# Shaping a minibinder around a fungal protein's phenylalanine

A phenylalanine sits on a helical stretch of a cyanovirin-N domain-containing protein from Microdochium, and several side chains of a 74-residue helical minibinder gather around its ring. That protein is our target.

Target sequence: MFIRAASVLAIAAELGALFGAATPIADLAMLSKREFGYVSSCDINSVKIDQFYPGSRNSVIAGTCYTATGQKRDTKLNLNHCLGNVQGNFQYVEDGNFADSCNTFTAYLTNGALGGKNQNYCVACYRADGTTNSLNCIDLNGVVGNVDGKLQCFGYTDVVGEPY

Starting binder: QELKSEKDQSALYQLLVKDAEDDPEAQAELVSAVAAMGPGDSIDKTIKAALVKIMGSEEDAEKELEAKKAEVLN

Modelled complex:
Amino acid sequence: MFIRAASVLAIAAELGALFGAATPIADLAMLSKREFGYVSSCDINSVKIDQFYPGSRNSVIAGTCYTATGQKRDTKLNLNHCLGNVQGNFQYVEDGNFADSCNTFTAYLTNGALGGKNQNYCVACYRADGTTNSLNCIDLNGVVGNVDGKLQCFGYTDVVGEPY
Amino acid sequence: QELKSEKDQSALYQLLVKDAEDDPEAQAELVSAVAAMGPGDSIDKTIKAALVKIMGSEEDAEKELEAKKAEVLN
Repeated sequence: MFIRAASVLAIAAELGALFGAATPIADLAMLSKREFGYVSSCDINSVKIDQFYPGSRNSVIAGTCYTATGQKRDTKLNLNHCLGNVQGNFQYVEDGNFADSCNTFTAYLTNGALGGKNQNYCVACYRADGTTNSLNCIDLNGVVGNVDGKLQCFGYTDVVGEPY
Repeated sequence: QELKSEKDQSALYQLLVKDAEDDPEAQAELVSAVAAMGPGDSIDKTIKAALVKIMGSEEDAEKELEAKKAEVLN
């Protein structure tokens, strides 16, 4: 963490990093069948942008999610299946292909409004007039789900590891 | 000295944005500065200018930038 002139005041705003207890293992069978809401049945601290996935344009997330039987699975998802760009703003859109009109070098994950780790995906995206929206973020939990340890949106998933 | 490869430049950016994850104003400053870059702009100079605004000191910004570059290269 950098030293900055006003950092002390900013630290106080992050007191409630995570809400809610961890989901009991017995409930994983139900939660790992949902079309969205991946946060409830994945290791949210494991989620990252996969910078080494060939051709990904920083649009692939990788993480570890629980299967319906309580095992773990390493899983990836190309967010171009999940998000589109409308006038510089993300929308949940099947095969929206946002990367075609965004500056994907700028992609990053950040904490959600209630401190959920890596829950917001952000990319500076272009408006139709050629200007850039550099404060464009979206809550992945509203479109990304976990189906049997597989990150997915709209039925799409990418490279899937074996359960362990 | 500037990082030569796009991969190393991306790693520098990602490292700094991750370090600022609990500081939305700092994170926004870094992202906005990089997003505004045009052809021929130096990512090193762009990031340094953003760090000066964040840290309030050109000396501290230069030290932080050089430390992160060293981290990327190791």

The structures and binding changes described here are a computational model's predictions, not laboratory observations.

At the start, the binder's first helix runs past target residues F52, F105, T106, A107 and Y108, while its second and third helices add contacts around the two rings of F105 and Y108. All three also reach the target's N-terminal segment, chiefly F2. Each step makes one replacement in the current lead, the best design so far, and is compared with it.

## 1. What does tyrosine do at position 22?

D22Y changes a binder loop aspartate that grazes the target's N111. The variant underperforms in silico and is dropped. Y22 forms a hydrogen bond to the target's E14, but that evidently does not make up for the aspartate, whose short, charged side chain may suit this loop better.

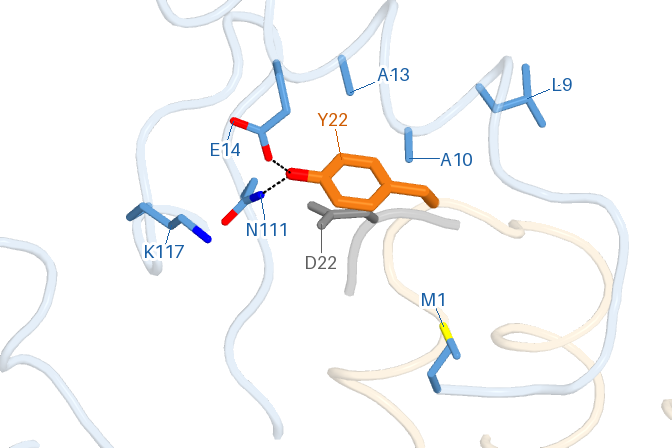
D22Y near target residues E14, N111 and K117, with the old side chain in gray, the new one in orange and the target's residues in blue. Throughout, dashed lines are the polar contacts of just the one model drawn; the description keeps to bonds found in a majority of the models.

## 2. How does arginine fare at position 16?

L16R replaces a leucine on the binder's first helix that lies against the target's F2. The result is a large predicted loss, and the model can no longer place the binder reliably. A charge in this greasy spot may disturb either the contact or the binder's own fold.

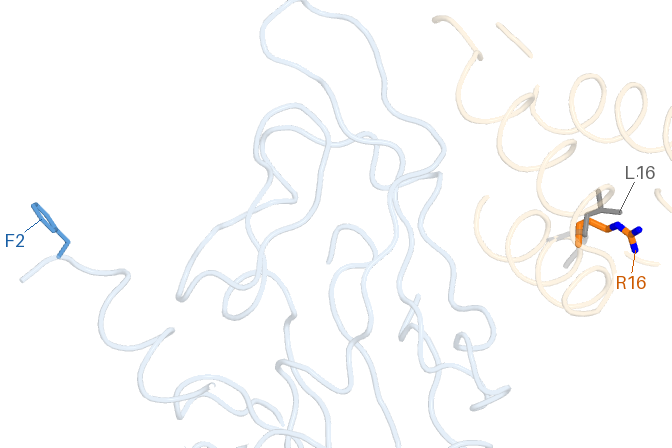
L16R beside the target's F2.

## 3. What happens with glycine at position 14?

The binder's Q14, on the first helix, hydrogen-bonds to the backbone of target A107. Q14G scores far below the current lead and yields no trustworthy binding arrangement. Glycine has no side chain to make that bond and also tends to destabilize helices, so both effects could contribute.

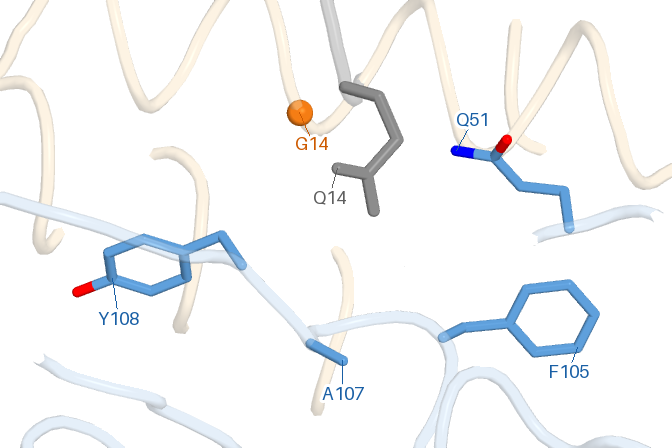
Q14G with target residues Q51, F105, A107 and Y108.

## 4. What does phenylalanine do at position 26?

A26F enlarges an alanine on the binder's second helix that only brushes the target's R4. The replacement is predicted to be neutral and is not kept. The ring finds no lasting partner on the target, which probably explains why the extra bulk earns nothing.

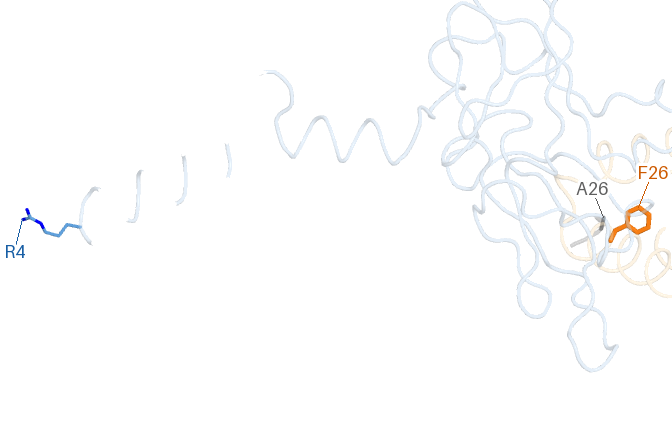
A26F near the target's R4.

## 5. How does a ring fare at position 51?

L51F alters a leucine on the binder's third helix that rests against target F2. It scores below the current lead, and the binder's placement becomes uncertain. Both side chains are hydrophobic, so shape is the likelier problem: a rigid ring may not fit where leucine does.

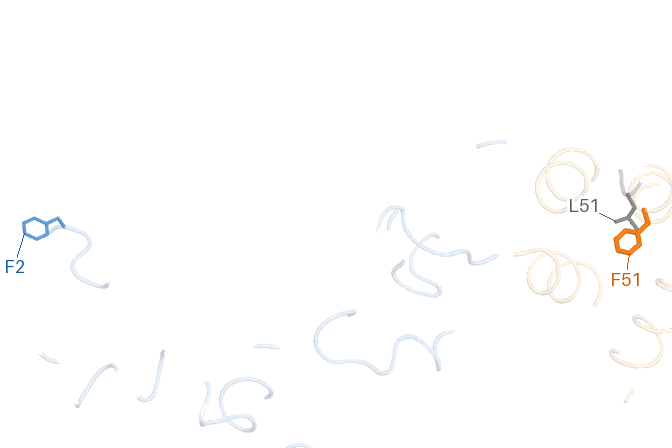
L51F beside the target's F2.

## 6. What happens with histidine at position 20?

A20H replaces another binder residue touching target F2, an alanine on the first helix. The variant scores level with the current lead, which stays. H20 has no persistent target contact, and the binder's Q27 loses its packing with target Y108. Neither original contact seems essential.

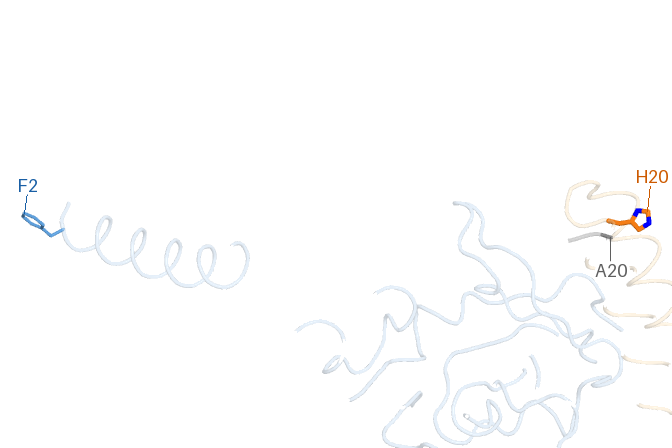
A20H near the target's F2.

## 7. What does phenylalanine do at position 43?

The binder's I43, on the third helix, sits against target F105. I43F outperforms in silico and becomes the current lead. F43 keeps the same partner, so the benefit plausibly comes from a better fit, with one broad aromatic ring meeting another.

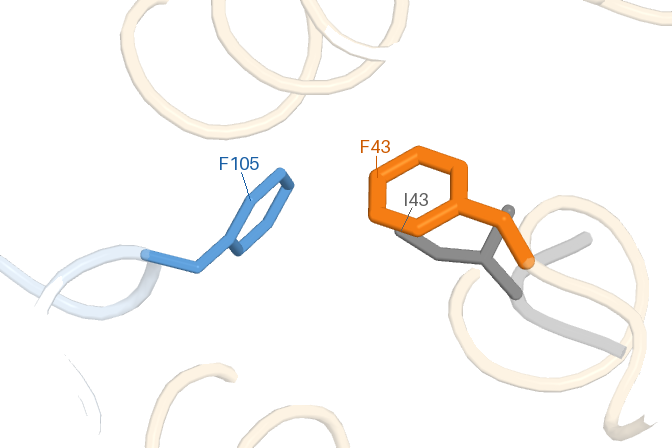
I43F beside the target's F105.

## 8. How does glycine fare at position 21?

E21G removes a glutamate from the loop after the binder's first helix, in light contact with target T110, N111 and K117. The replacement is predicted to be strongly deleterious, leaving no dependable model of the complex. Losing a negative charge near K117 may matter, as may a floppier loop.

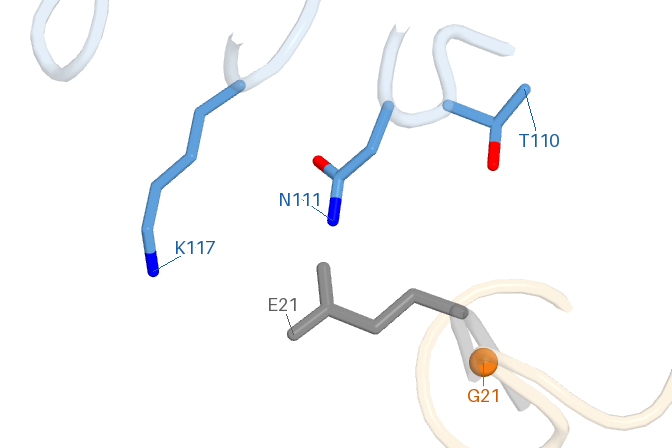
E21G with target residues T110, N111 and K117.

## 9. What happens with tyrosine at position 10?

S10Y replaces a serine on the binder's first helix that hydrogen-bonds to target Q51 and touches F105. This brings a predicted gain, and the new lead carries both Y10 and F43.

Y10 lies against target Q51, N58 and F105 and hydrogen-bonds to the backbone of A107, while the binder's Y13 gives up its F105 contact. Tyrosine seems suited to this partly polar spot because its ring covers surface that serine cannot reach while its hydroxyl can still form a hydrogen bond.

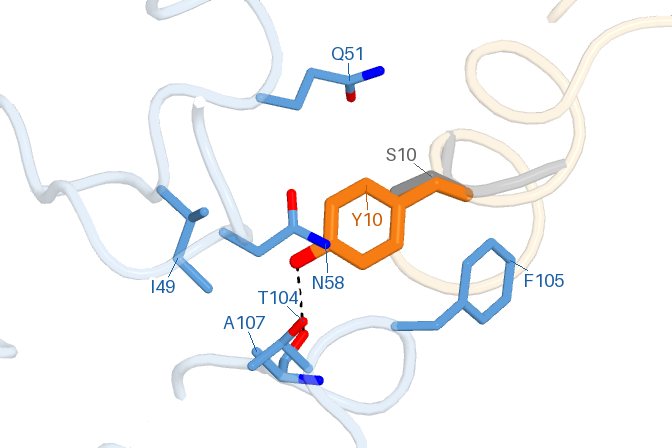
S10Y with target residues Q51, N58, F105 and A107, the old binder laid onto the new pose.

## 10. What does tyrosine do at position 19?

D19Y changes an aspartate on the binder's first helix that has no stable target contact. The model predicts essentially no change, and the lead stands. Y19 does not engage the target either, suggesting that a ring needs a surface within reach to be useful.

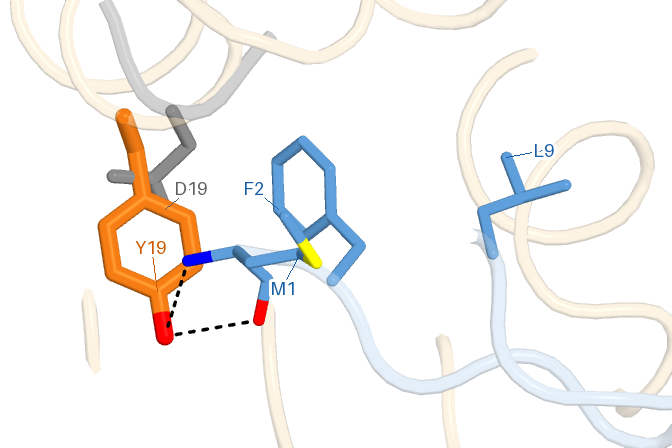
D19Y with target residues M1, F2 and L9.

## 11. How does glutamate fare at position 19?

D19E lengthens the same unengaged binder aspartate while keeping its charge. It too is predicted to be neutral and is set aside. E19 finds no regular partner, so with three side chains faring alike, this position appears to contribute little.

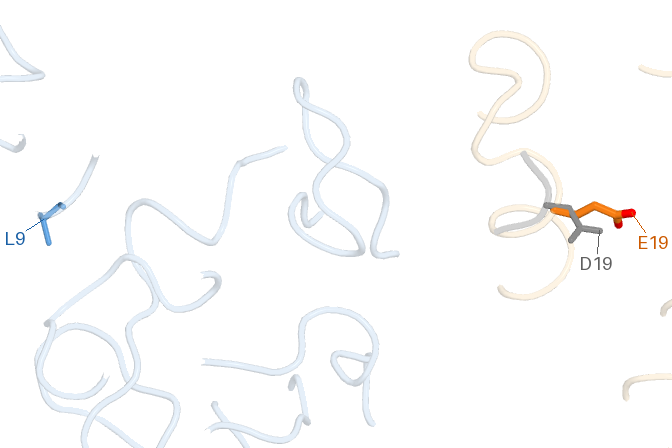
D19E near the target's L9.

## 12. What happens with proline at position 21?

In the current lead, the binder's E21 hydrogen-bonds to target N111 and forms a salt bridge with K117. E21P underperforms badly in silico. P21 merely skims target T110, and a new contact between binder A28 and target L135 does not compensate. Flexible glycine and rigid proline both do poorly here, which points to the missing glutamate side chain, although either could also distort the loop.

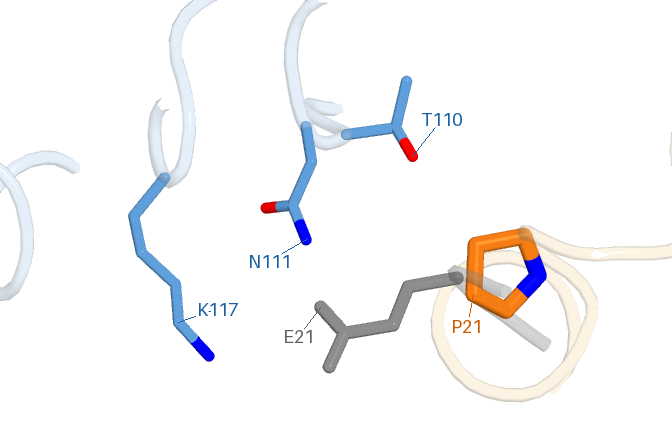
E21P with target residues T110, N111 and K117.

## 13. What does threonine do at position 22?

D22T replaces the binder loop aspartate, still in faint contact with target N111. The outcome is a predicted loss, and T22 holds no consistent target contact. Both a large and a small uncharged residue now trail aspartate, perhaps because its charge or its influence on the loop matters. So light a contact cannot settle the question.

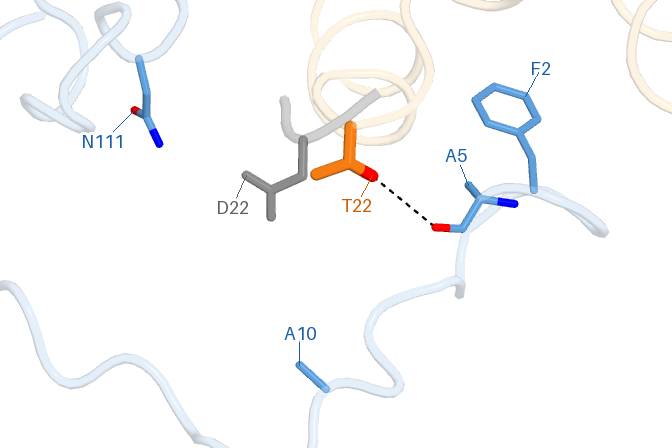
D22T with target residues F2, A5, A10 and N111.

## 14. How does arginine fare at position 14?

Q14R replaces the binder glutamine that bonds to the backbone of target A107 and now also leans on Y108. The variant scores below the current lead. R14 instead hydrogen-bonds to target Q51 and the backbone of I49. Glycine and arginine both give up the A107 bond, suggesting that glutamine's particular reach matters and that bonds elsewhere are no substitute.

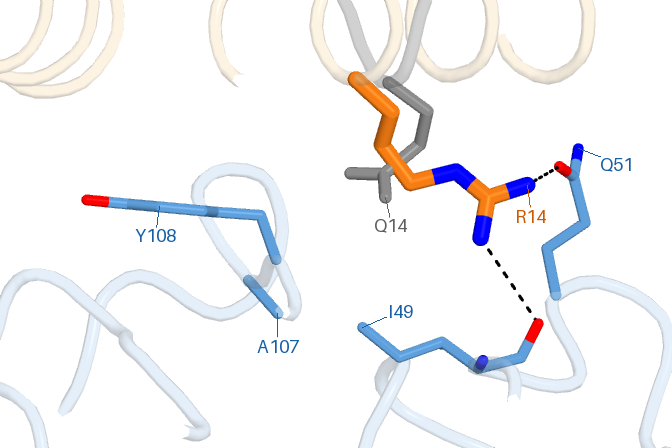
Q14R with target residues I49, Q51, A107 and Y108.

## 15. What happens with methionine at position 17?

The binder's V17, on the first helix, contacts target Y108. V17M is predicted to be beneficial and joins Y10 and F43 in the current lead. M17 keeps that partner, and binder S32 regains a hydrogen bond to target S134 that the starting design had. Longer and more flexible than valine, methionine may mold itself better to the ring, and it is also more at home in a helix.

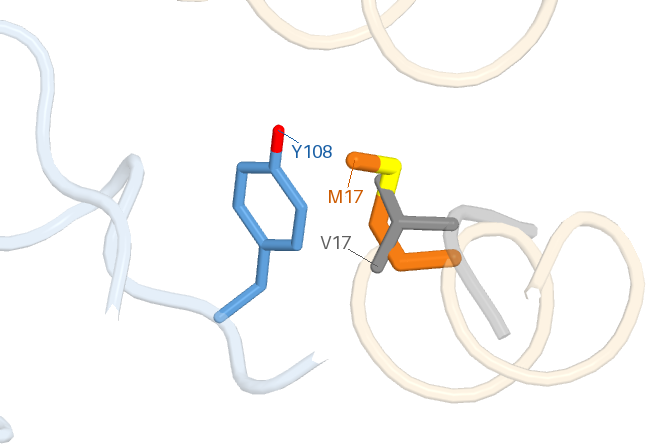
V17M beside the target's Y108.

## 16. What does glutamate do at position 31?

V31E changes a valine on the binder's second helix that nestles against target T106 and Y108. It scores far below the current lead, with no reliable placement of the binder. The likely cause is the cost of burying a negative charge where a small hydrophobic group sat.

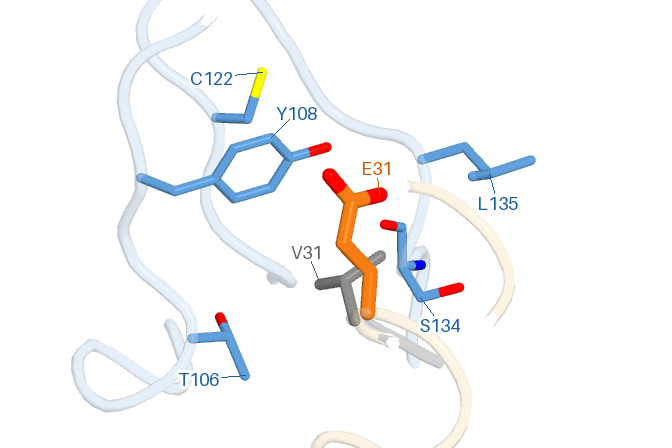
V31E with target residues T106, Y108, S134 and L135, the variant laid onto the earlier design's pose.

## 17. How does arginine fare at position 6?

E6R reverses the charge of a residue early in the binder's first helix that flanks target F105. Predicted binding holds about steady, and E6 stays. R6 touches the same ring, so the contact probably relies on the carbon stretch both side chains share.

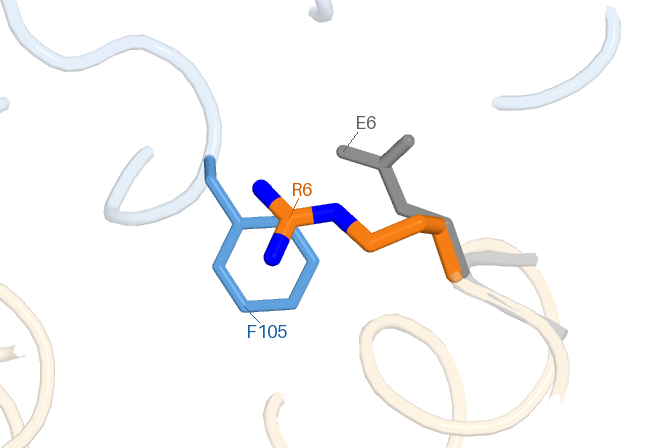
E6R beside the target's F105.

## 18. What happens with alanine at position 32?

S32A removes the hydroxyl from a serine on the binder's second helix that hydrogen-bonds to target S134. The variant performs on a par with the current lead in silico and is not adopted. A32 retains only a glancing contact with S134. The bond thus looks dispensable, making it an unlikely explanation for the predicted gain in step 15.

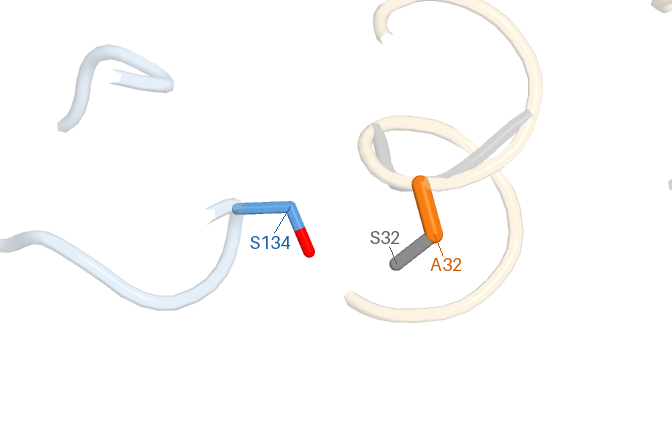
S32A near the target's S134.

## What the predictions favor

The best design carries S10Y, V17M and I43F. It scores far above the starting binder in silico, and its interface is modelled with confidence.

Final binder: QELKSEKDQYALYQLLMKDAEDDPEAQAELVSAVAAMGPGDSFDKTIKAALVKIMGSEEDAEKELEAKKAEVLN

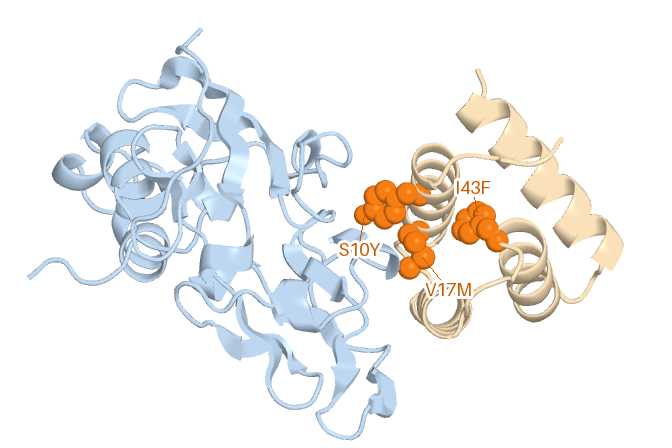
The whole final complex, with the target in pale blue, the binder in pale orange and the side chains that differ from the start as orange spheres.

The predictions favor a binder that closely surrounds the target's F105 and Y108. Around F105, they prefer aromatic side chains at binder positions 10 and 43, alongside the existing E6, Q9 and V34. Against Y108, they prefer methionine over valine at 17 and the nonpolar valine over glutamate at 31.

Polar contacts frame this center. Binder Y10 and Q14 bond to the backbone of target A107, and Y13 to that of T106. In the binder's loop, the model favors keeping both acids: E21 pairs with target K117, and D22 hydrogen-bonds to N111 in the final complex. Binder positions 6, 19, 20, 26 and 32 tolerate the replacements tried, without predicted benefit.

The changes to avoid, by these predictions, are a charge at binder position 16 or 31, a ring at 51, and the loss of Q14, E21 or D22. The leucines at 16 and 51 appear worth keeping even though target F2 is no longer among the final design's main contacts, possibly because they support the binder's own fold.